Predicted effects of nanobody mutations at the interface with a Methylobacterium Rieske protein

The target, a Rieske domain-containing protein from Methylobacterium, had the sequence: MTWIPVADLAEFEGRPVLAREAAGHALALYRVEGVVYATQARCTHAGALLTEGEVVEGYVECPAHYGLFEIATGRAQGGPVCRDLATYPVRVEGTRVWVEVGPEGA

The starting nanobody had the sequence: QVQLQESGGGLVQAGGSLRLSCAASGTILSLYLTGWYRQAPGKEREFVATITPAGGTRYADSVKGRFTISRDNAKNTVYLQMNSLKPEDTAVYYCAVRKNFRRGETYWGQGTQVTVSS

Co-folded model of the target and the binder:
């Protein structure tokens, strides 16, 4: 498990979700009420990118079939989705955002 | 045509309780993100609570532990149980349903006034 810097807080201004890659993991990063969260980037239903979706009030809507996930937990909440998203620990030091990831394929 | 009708507001003393209801027609609330919002005079409308199709709930920090959102699917109605009310909870309360985030398709009720006296 390795902590990797992936963003600065300023990058979230005007952007509800950021697309990032860390050690081979495709990630979606969100800032919700001042707290940063990380999930897998792809929806569990059909693999569409959540980073292309819309975020409202701590939920992300998948752009393909409107599956709904709770950002903080990754839990599937509605629409065609039934499998939760993988989530990743996030740490903010000053303005720098770090995510803890395992080796690719872990 | 989507219509949302709030009820249950009124005047209550601090520490008291109220239960708000939002009855919907023209949509099925259990299919969408549904929530309660409030607007005090001179302030922006703020998030209070949401409930998802799966029944997941979220709350603003200012109301956690005091307010509970719930839904009765048979009545197509969402509720907000408000306990331990404070004067700062005074606002017009609105329910809303968000049918599609991408297009910003949100339907609002007309609101119900809640006034908490000290």
């Amino acid at each position: 498990m390795t902590w990797i810097p992936v963003a600065d807080l300023a990058e979230f201004e005007g952007r509800p979700v950021l697309a990032r890659e860390a050690a081979g993991h495709a990630l979606a990063l969100y800032r919700v009420e001042g707290v940063v969260y990380a999930t897998q980037a792809r929806c569990t239903h059909a693999g569409a990118l959540l980073t292309e979706g819309e975020v409202v009030e701590g939920y992300v809507e998948c752009p393909a079939h409107y599956g709904l996930f709770e950002i903080a937990t990754g839990r599937a909440q509605g629409g065609p989705v039934c499998r939760d998203l993988a989530t990743y620990p996030v740490r903010v030091e000053g303005t720098r955002v770090w995510v803890e990831v395992g080796p690719e394929g872990a | 045509q989507v219509q949302l009708q709030e009820s249950g507001g009124g005047l209550v003393q601090a520490g008291g309780s109220l239960r708000l209801s939002c009855a919907a027609s023209g949509t099925i609330l259990s299919l969408y993100l549904t929530g309660w919002y409030r607007q005090a005079p001179g302030k922006e409308r703020e998030f209070v609570a949401t409930i998802t199709p799966a029944g997941g709930t979220r709350y603003a920090d200012s109301v956690k532990g005091r307010f509970t959102i719930s839904r009765d699917n048979a009545k197509n109605t969402v509720y907000l149980q408000m306990n331990s009310l404070k004067p700062e909870d005074t606002a017009v309360y609105y329910c809303a349903v968000r049918k599609n985030f991408r297009r910003g398709e949100t339907y609002w009720g007309q609101g119900t006034q809640v006034t908490v006296s000290s």

Residues are numbered sequentially along each chain, not by an antibody scheme. The site comprised target strands bearing the hydrophobic V56, Y59 and L68 and the acidic E54 and E61, together with neighbouring loops that included E57 and Q77. Initially, nanobody CDR2 lay against target Y59 and Q77, while CDR3 reached the three glutamates.

All structures and binding effects described here came from computation rather than measurement. Mutations always refer to the nanobody. Each variant was built on the baseline, the best design up to that point, and its mutations were kept only if it became the new baseline.

1. Variant A54V/R58K was predicted to be affinity-enhancing and became the baseline. In CDR2, V54 kept alanine's backbone hydrogen bond and packing with target Q77. K58 gave up arginine's hydrogen bond to the target E57 backbone but formed a salt bridge with target E70. This charge pairing may have helped, although the two mutations were not separated.

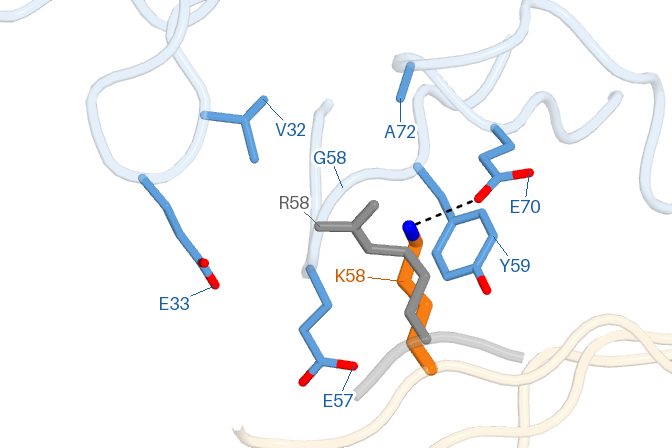
R58K near target E57, Y59 and E70, with the old side chain in gray, the new in orange and target residues in blue. Only one of the repeated predictions is pictured each time, with dashes for its possible hydrogen bonds; some don't hold up in repeat predictions, and the text doesn't count them.

2. The L33F/G56I/F101S variant was expected to bind far worse and was discarded. No reliable pose emerged. Previously, L33 in CDR1 had rested on target Y59, and F101 in CDR3 had covered a patch including target V56, Y59 and L68. Serine could hardly replace that ring, though the bulk added at 33 and 56 may also have interfered.

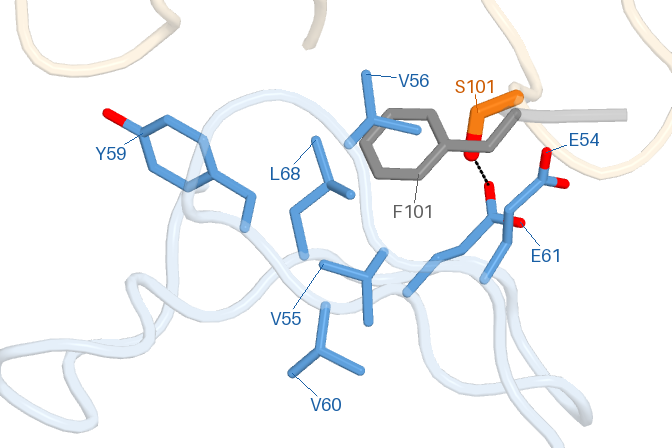
F101S beside target E54, V56, Y59, E61 and L68.

3. The T57L/N100K/G104W mutant looked like an improvement in the prediction and became the baseline. Where glycine had made no steady contact, W104 in CDR3 packed against target E61 and Y66 and hydrogen-bonded to the target C62 backbone. K100 added a hydrogen bond to the target P63 backbone, whereas position 57 remained peripheral. The pose shifted: nanobody Y32 reached target Y66, R98 exchanged its salt bridge with target E57 for one with E54, and F101 lost some packing. The new CDR3 hold on the target loop plausibly drove the gain.

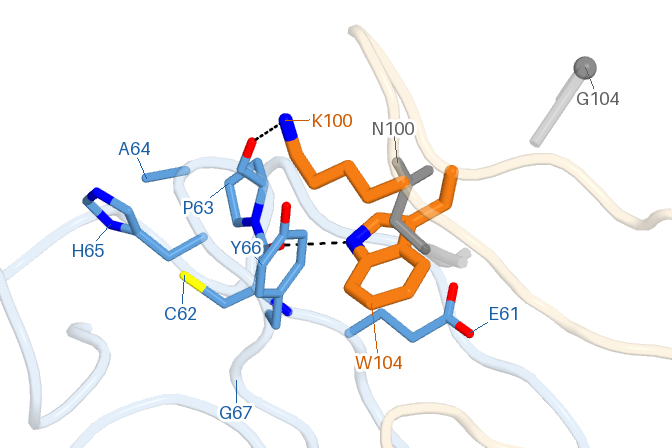
N100K/G104W beside target E61, C62, P63 and Y66, with the old nanobody laid onto the new pose.

4. Variant L31M/T50I/K99Q was computed to enhance affinity and was carried forward as the baseline. M31 in CDR1 reached target Y66, which leucine had not steadily contacted. In CDR2, I50 packed against target E57 and Y59, which threonine had only grazed. Position 99 stayed out of contact, while nanobody K58 gained a salt bridge with target E33. Fuller nonpolar packing on the two tyrosines was a likely contributor.

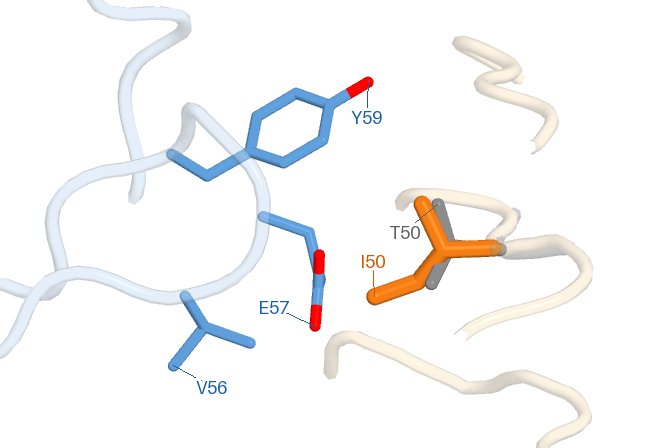
T50I beside target V56, E57 and Y59.

5. The L33I/L57Y/R98K variant was predicted to bind much more weakly and was set aside. It could not be docked with confidence. L33 had nestled among target V56, Y59 and L68, and R98 had bridged target E54 and E61. Isoleucine branches earlier than leucine, and lysine lacks arginine's broad guanidinium group, so either conservative change might have spoiled the fit.

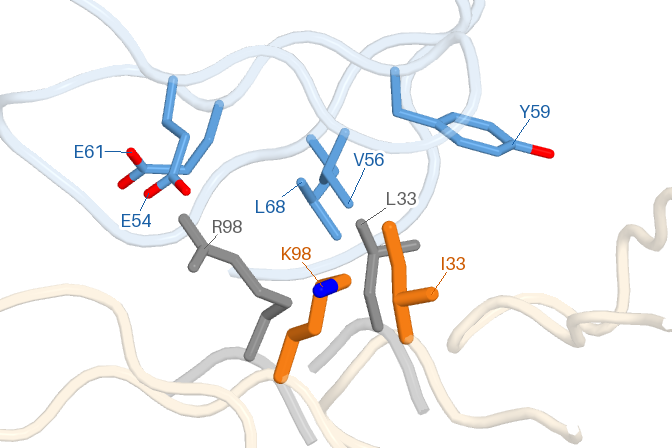
L33I/R98K among target E54, V56, Y59, E61 and L68.

6. The T52V/G56L/L57F mutant appeared to be a large step backward in the model and was dropped. V52 preserved threonine's packing but, lacking a hydroxyl, lost the hydrogen bond to target Q77. Neither L56 nor F57 made substantial contact, and framework Y37 released target E57. The lost polar contacts may explain the decline.

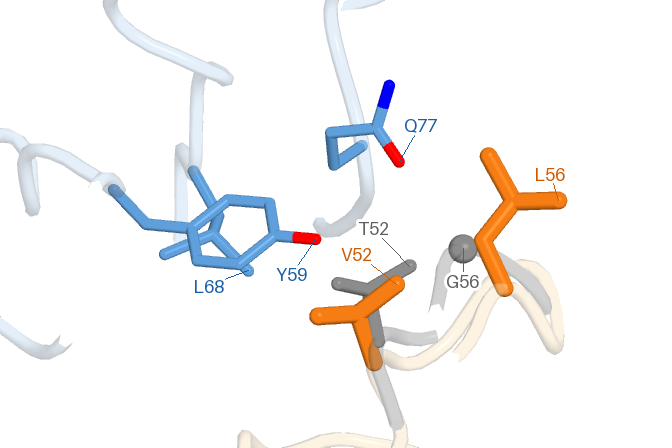
T52V/G56L beside target Y59, L68 and Q77.

7. Variant L57M/R98Y was predicted to be strongly affinity-lowering and was not retained. Y98 still touched target V56 but forfeited both salt bridges, and nanobody W104 lost its hold on target C62 and Y66. Since M57 was as marginal as leucine, removing the positive charge beside target E54 and E61 seemed the likelier cause.

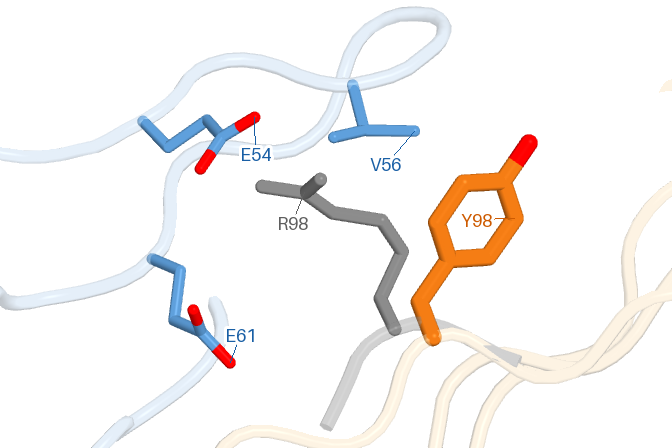
R98Y beside target E54, V56 and E61.

8. The M31L/V54I/K100A variant was expected to bind considerably worse and was discarded. L31 lost methionine's contact with target Y66. A100 touched that tyrosine but surrendered lysine's hydrogen bond to the target P63 backbone. I54 kept valine's contacts with target Q77, although nanobody I50 and P53 each lost some packing. Several small losses may have accumulated.

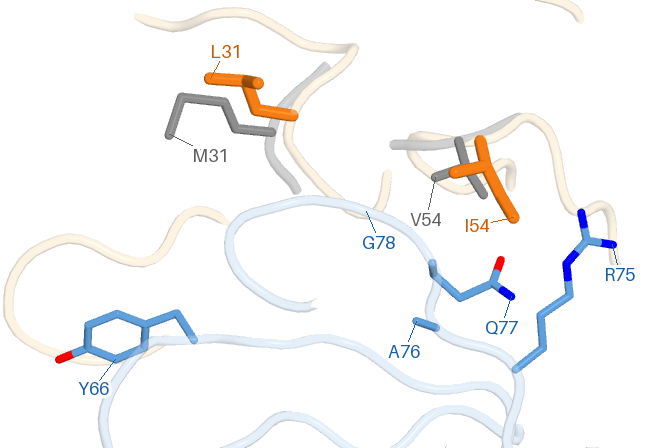
V54I/M31L with target Y66, Q77 and G78.

9. The I50T/K58R/W104G mutant looked like a major setback in the prediction and was abandoned. All three mutations restored starting residues. T50 traded packing for a hydrogen bond to target Y59, R58 lacked the salt bridge to target E33, and G104 made no steady contact. The pose shifted and nanobody R98 and F101 recovered their early contacts, suggesting that the replaced residues had together supported the newer arrangement.

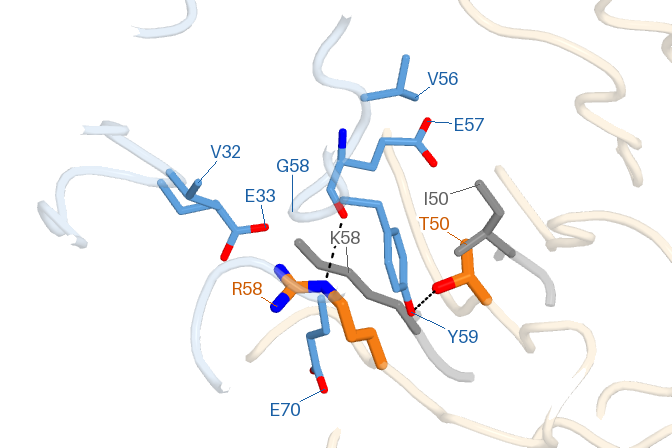
K58R/I50T near target E33, E57 and Y59.

10. Variant V54G/L57T/W104G was computed to lower affinity sharply and was set aside. Its placement was uncertain. Glycine removed the tryptophan that had lain against target E61 and Y66 and the valine beside target Q77, presumably reducing packing and loosening both CDR loops.

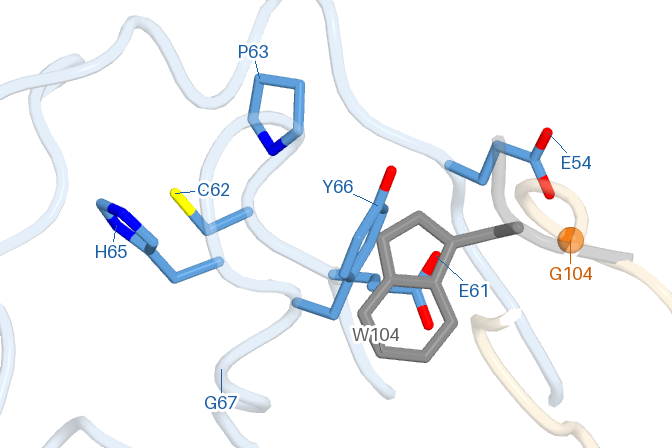
W104G beside target E61, C62 and Y66.

11. The L33E/T52N/K58N variant was predicted to bind far less well and was dropped. No dependable complex was obtained. Glutamate at 33 would bring a negative charge to the hydrophobic patch of an already acidic site. The asparagines replaced T52, which had hydrogen-bonded to target Q77, and K58, which had paired with target E33. Any of these changes could have contributed.

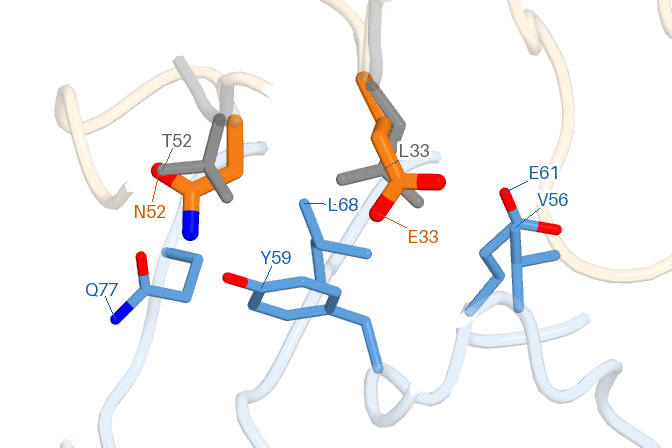
L33E/T52N near target V56, Y59, L68 and Q77, with the variant laid onto the earlier design's pose.

12. The Y32L/G56R/K58V mutant was modelled as a large step backward and was not kept. L32 lost tyrosine's contact with target Y66. V58 retained packing on target Y59 but lost the salt bridge to target E33 and the hydrogen bond to the target E57 backbone. R56 formed a new salt bridge with target E70, which apparently could not compensate.

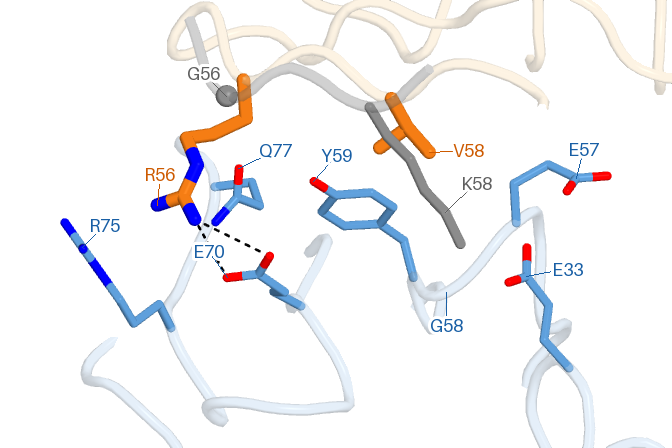
K58V/G56R near target E33, E57, Y59 and E70.

13. Variant Y32L/P53E/L57D was predicted to reduce affinity greatly and was discarded. The model settled on no trustworthy pose. Y32 had contacted target Y66, and P53 in CDR2 had fitted against target L68, Q77 and G78. Besides removing these rings, the variant added two negative charges, which the acidic target might repel.

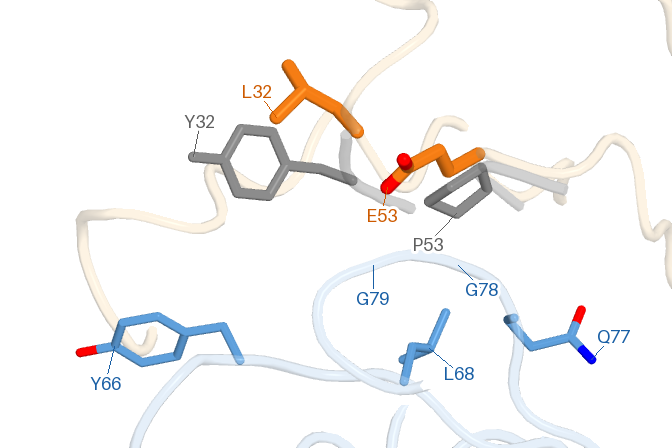
P53E/Y32L with target Y66, L68, Q77 and G78.

14. The L33W/V54F variant was expected to bind much worse and was set aside. It lacked a credible pose. Large aromatic rings replaced the leucine against target V56, Y59 and L68 and the valine against target Q77, so crowding at either position was a reasonable inference.

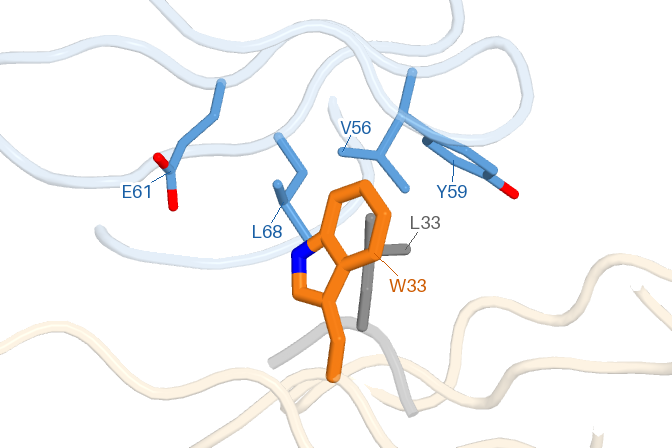
L33W beside target V56, Y59 and L68.

15. The Y32S/P53K/R98I mutant looked like a severe regression in the prediction and was dropped. Neither S32 nor K53 maintained a steady contact, and I98 merely packed on target E57. In the shifted pose, nanobody K100 took over the salt bridges with target E54 and E61. Pairing those glutamates thus seemed insufficient when the surrounding packing was lost.

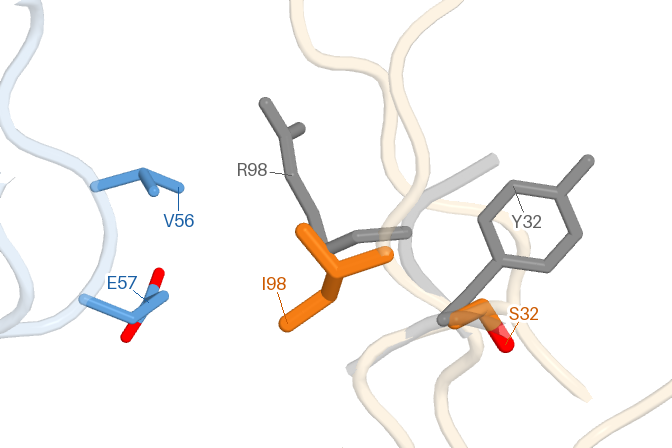
R98I/Y32S with target V56 and E57, the old nanobody being laid onto the new pose.

16. Variant Y32G/V54I/R98K was computed to be strongly affinity-lowering and was abandoned. Its binding mode was unresolved. Glycine removed the ring that had met target Y66, and isoleucine enlarged the residue beside target Q77. As in variant 5, keeping a positive charge at 98 did not secure the complex, though lysine itself could not be singled out.

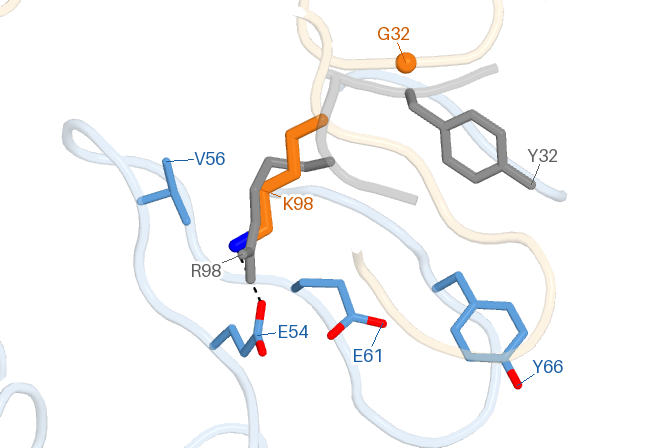
R98K/Y32G with target E54, V56, E61 and Y66.

17. The I50R/L57D/K58S variant was predicted to bind far more weakly and was not retained. No convincing pose was found. Arginine put a long, charged side chain where isoleucine had packed on target E57 and Y59, while serine could not reproduce lysine's salt bridge to target E33. Both plausibly disturbed the CDR2 contacts.

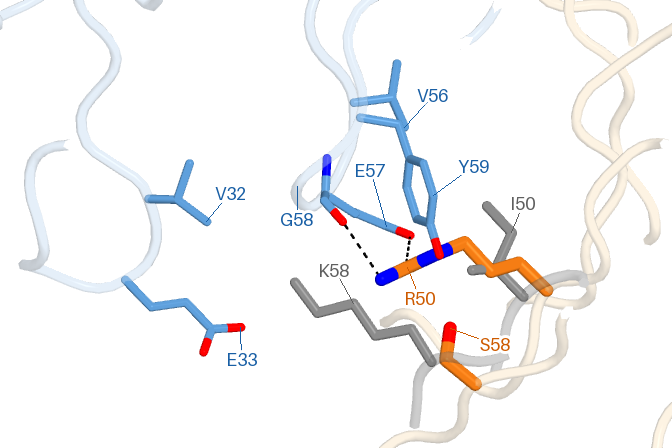
I50R/K58S near target E33, E57 and Y59.

18. The L33D/I50V mutant appeared much poorer in the model and was discarded. It could not be positioned reliably. Both original residues had packed on target Y59. Burying a charged aspartate there was probably more costly than shortening isoleucine by one carbon, but neither was tested alone.

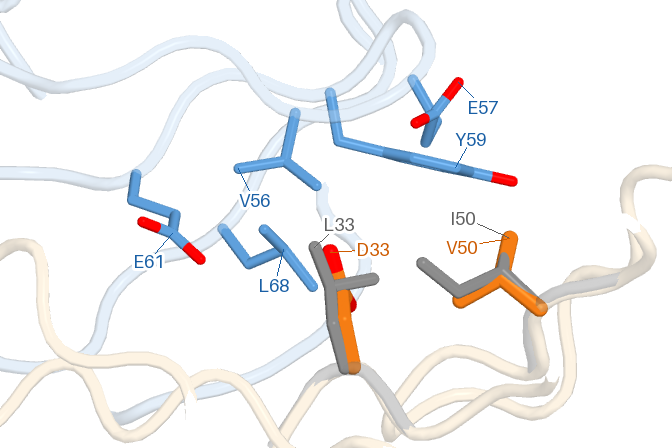
L33D/I50V near target V56, E57, Y59 and L68, with the variant laid onto the earlier design's pose.

19. Variant P53N/V54W/K100S was predicted to lower affinity steeply and was set aside. Its pose remained in doubt. Replacing the rigid proline and compact valine may have distorted the CDR2 turn against target Q77, and serine was probably too short to preserve lysine's hydrogen bond to the target P63 backbone.

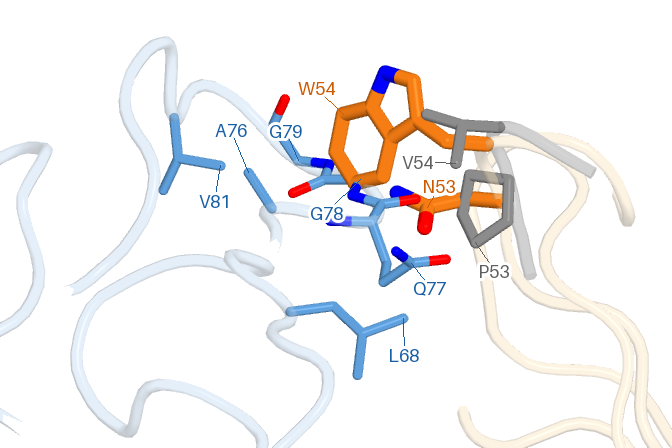
V54W/P53N near target L68, Q77 and G78, with the variant laid onto the earlier design's pose.

The best design overall was variant 4, which carried L31M/T50I/A54V/T57L/R58K/K99Q/N100K/G104W. It was predicted to bind far better than the starting nanobody, although confidence in its modelled interface was only moderate.

Its sequence was: QVQLQESGGGLVQAGGSLRLSCAASGTILSMYLTGWYRQAPGKEREFVAIITPVGGLKYADSVKGRFTISRDNAKNTVYLQMNSLKPEDTAVYYCAVRQKFRRWETYWGQGTQVTVSS

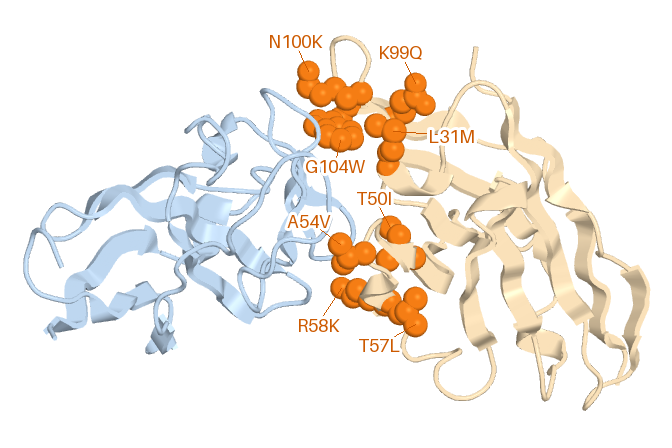
The final complex, with the target in pale blue, the nanobody in pale orange and side chains that differ from the start as orange spheres.

Because every variant combined mutations, preferences at individual positions remain inferences. The predictions favored medium-sized aliphatic residues over the target's hydrophobic patch, with nanobody L33 against target V56, Y59 and L68 and nanobody I50 against target Y59. They also favored covering target Y66 and its loop with nanobody M31, Y32 and W104, supported by the backbone hydrogen bond from the target's P63 to nanobody K100. Beside target Q77, the preferred CDR2 turn comprised a hydroxyl-bearing T52, a rigid P53 and a compact V54. The acidic rim was best met by nanobody R98 between target E54 and E61, nanobody K58 beside target E33, and framework Y37 hydrogen-bonded to target E57.

The predictions disfavored variants that replaced nanobody L33 or R98, even conservatively, removed the rings at 32, 53 or 104, placed aromatic bulk at 54, or added acidic residues to CDR1 or CDR2. Nanobody positions 57 and 99 offered little direct contact. Overall, the models favored closely fitted nonpolar packing around the two target tyrosines, bordered by well-placed positive charges.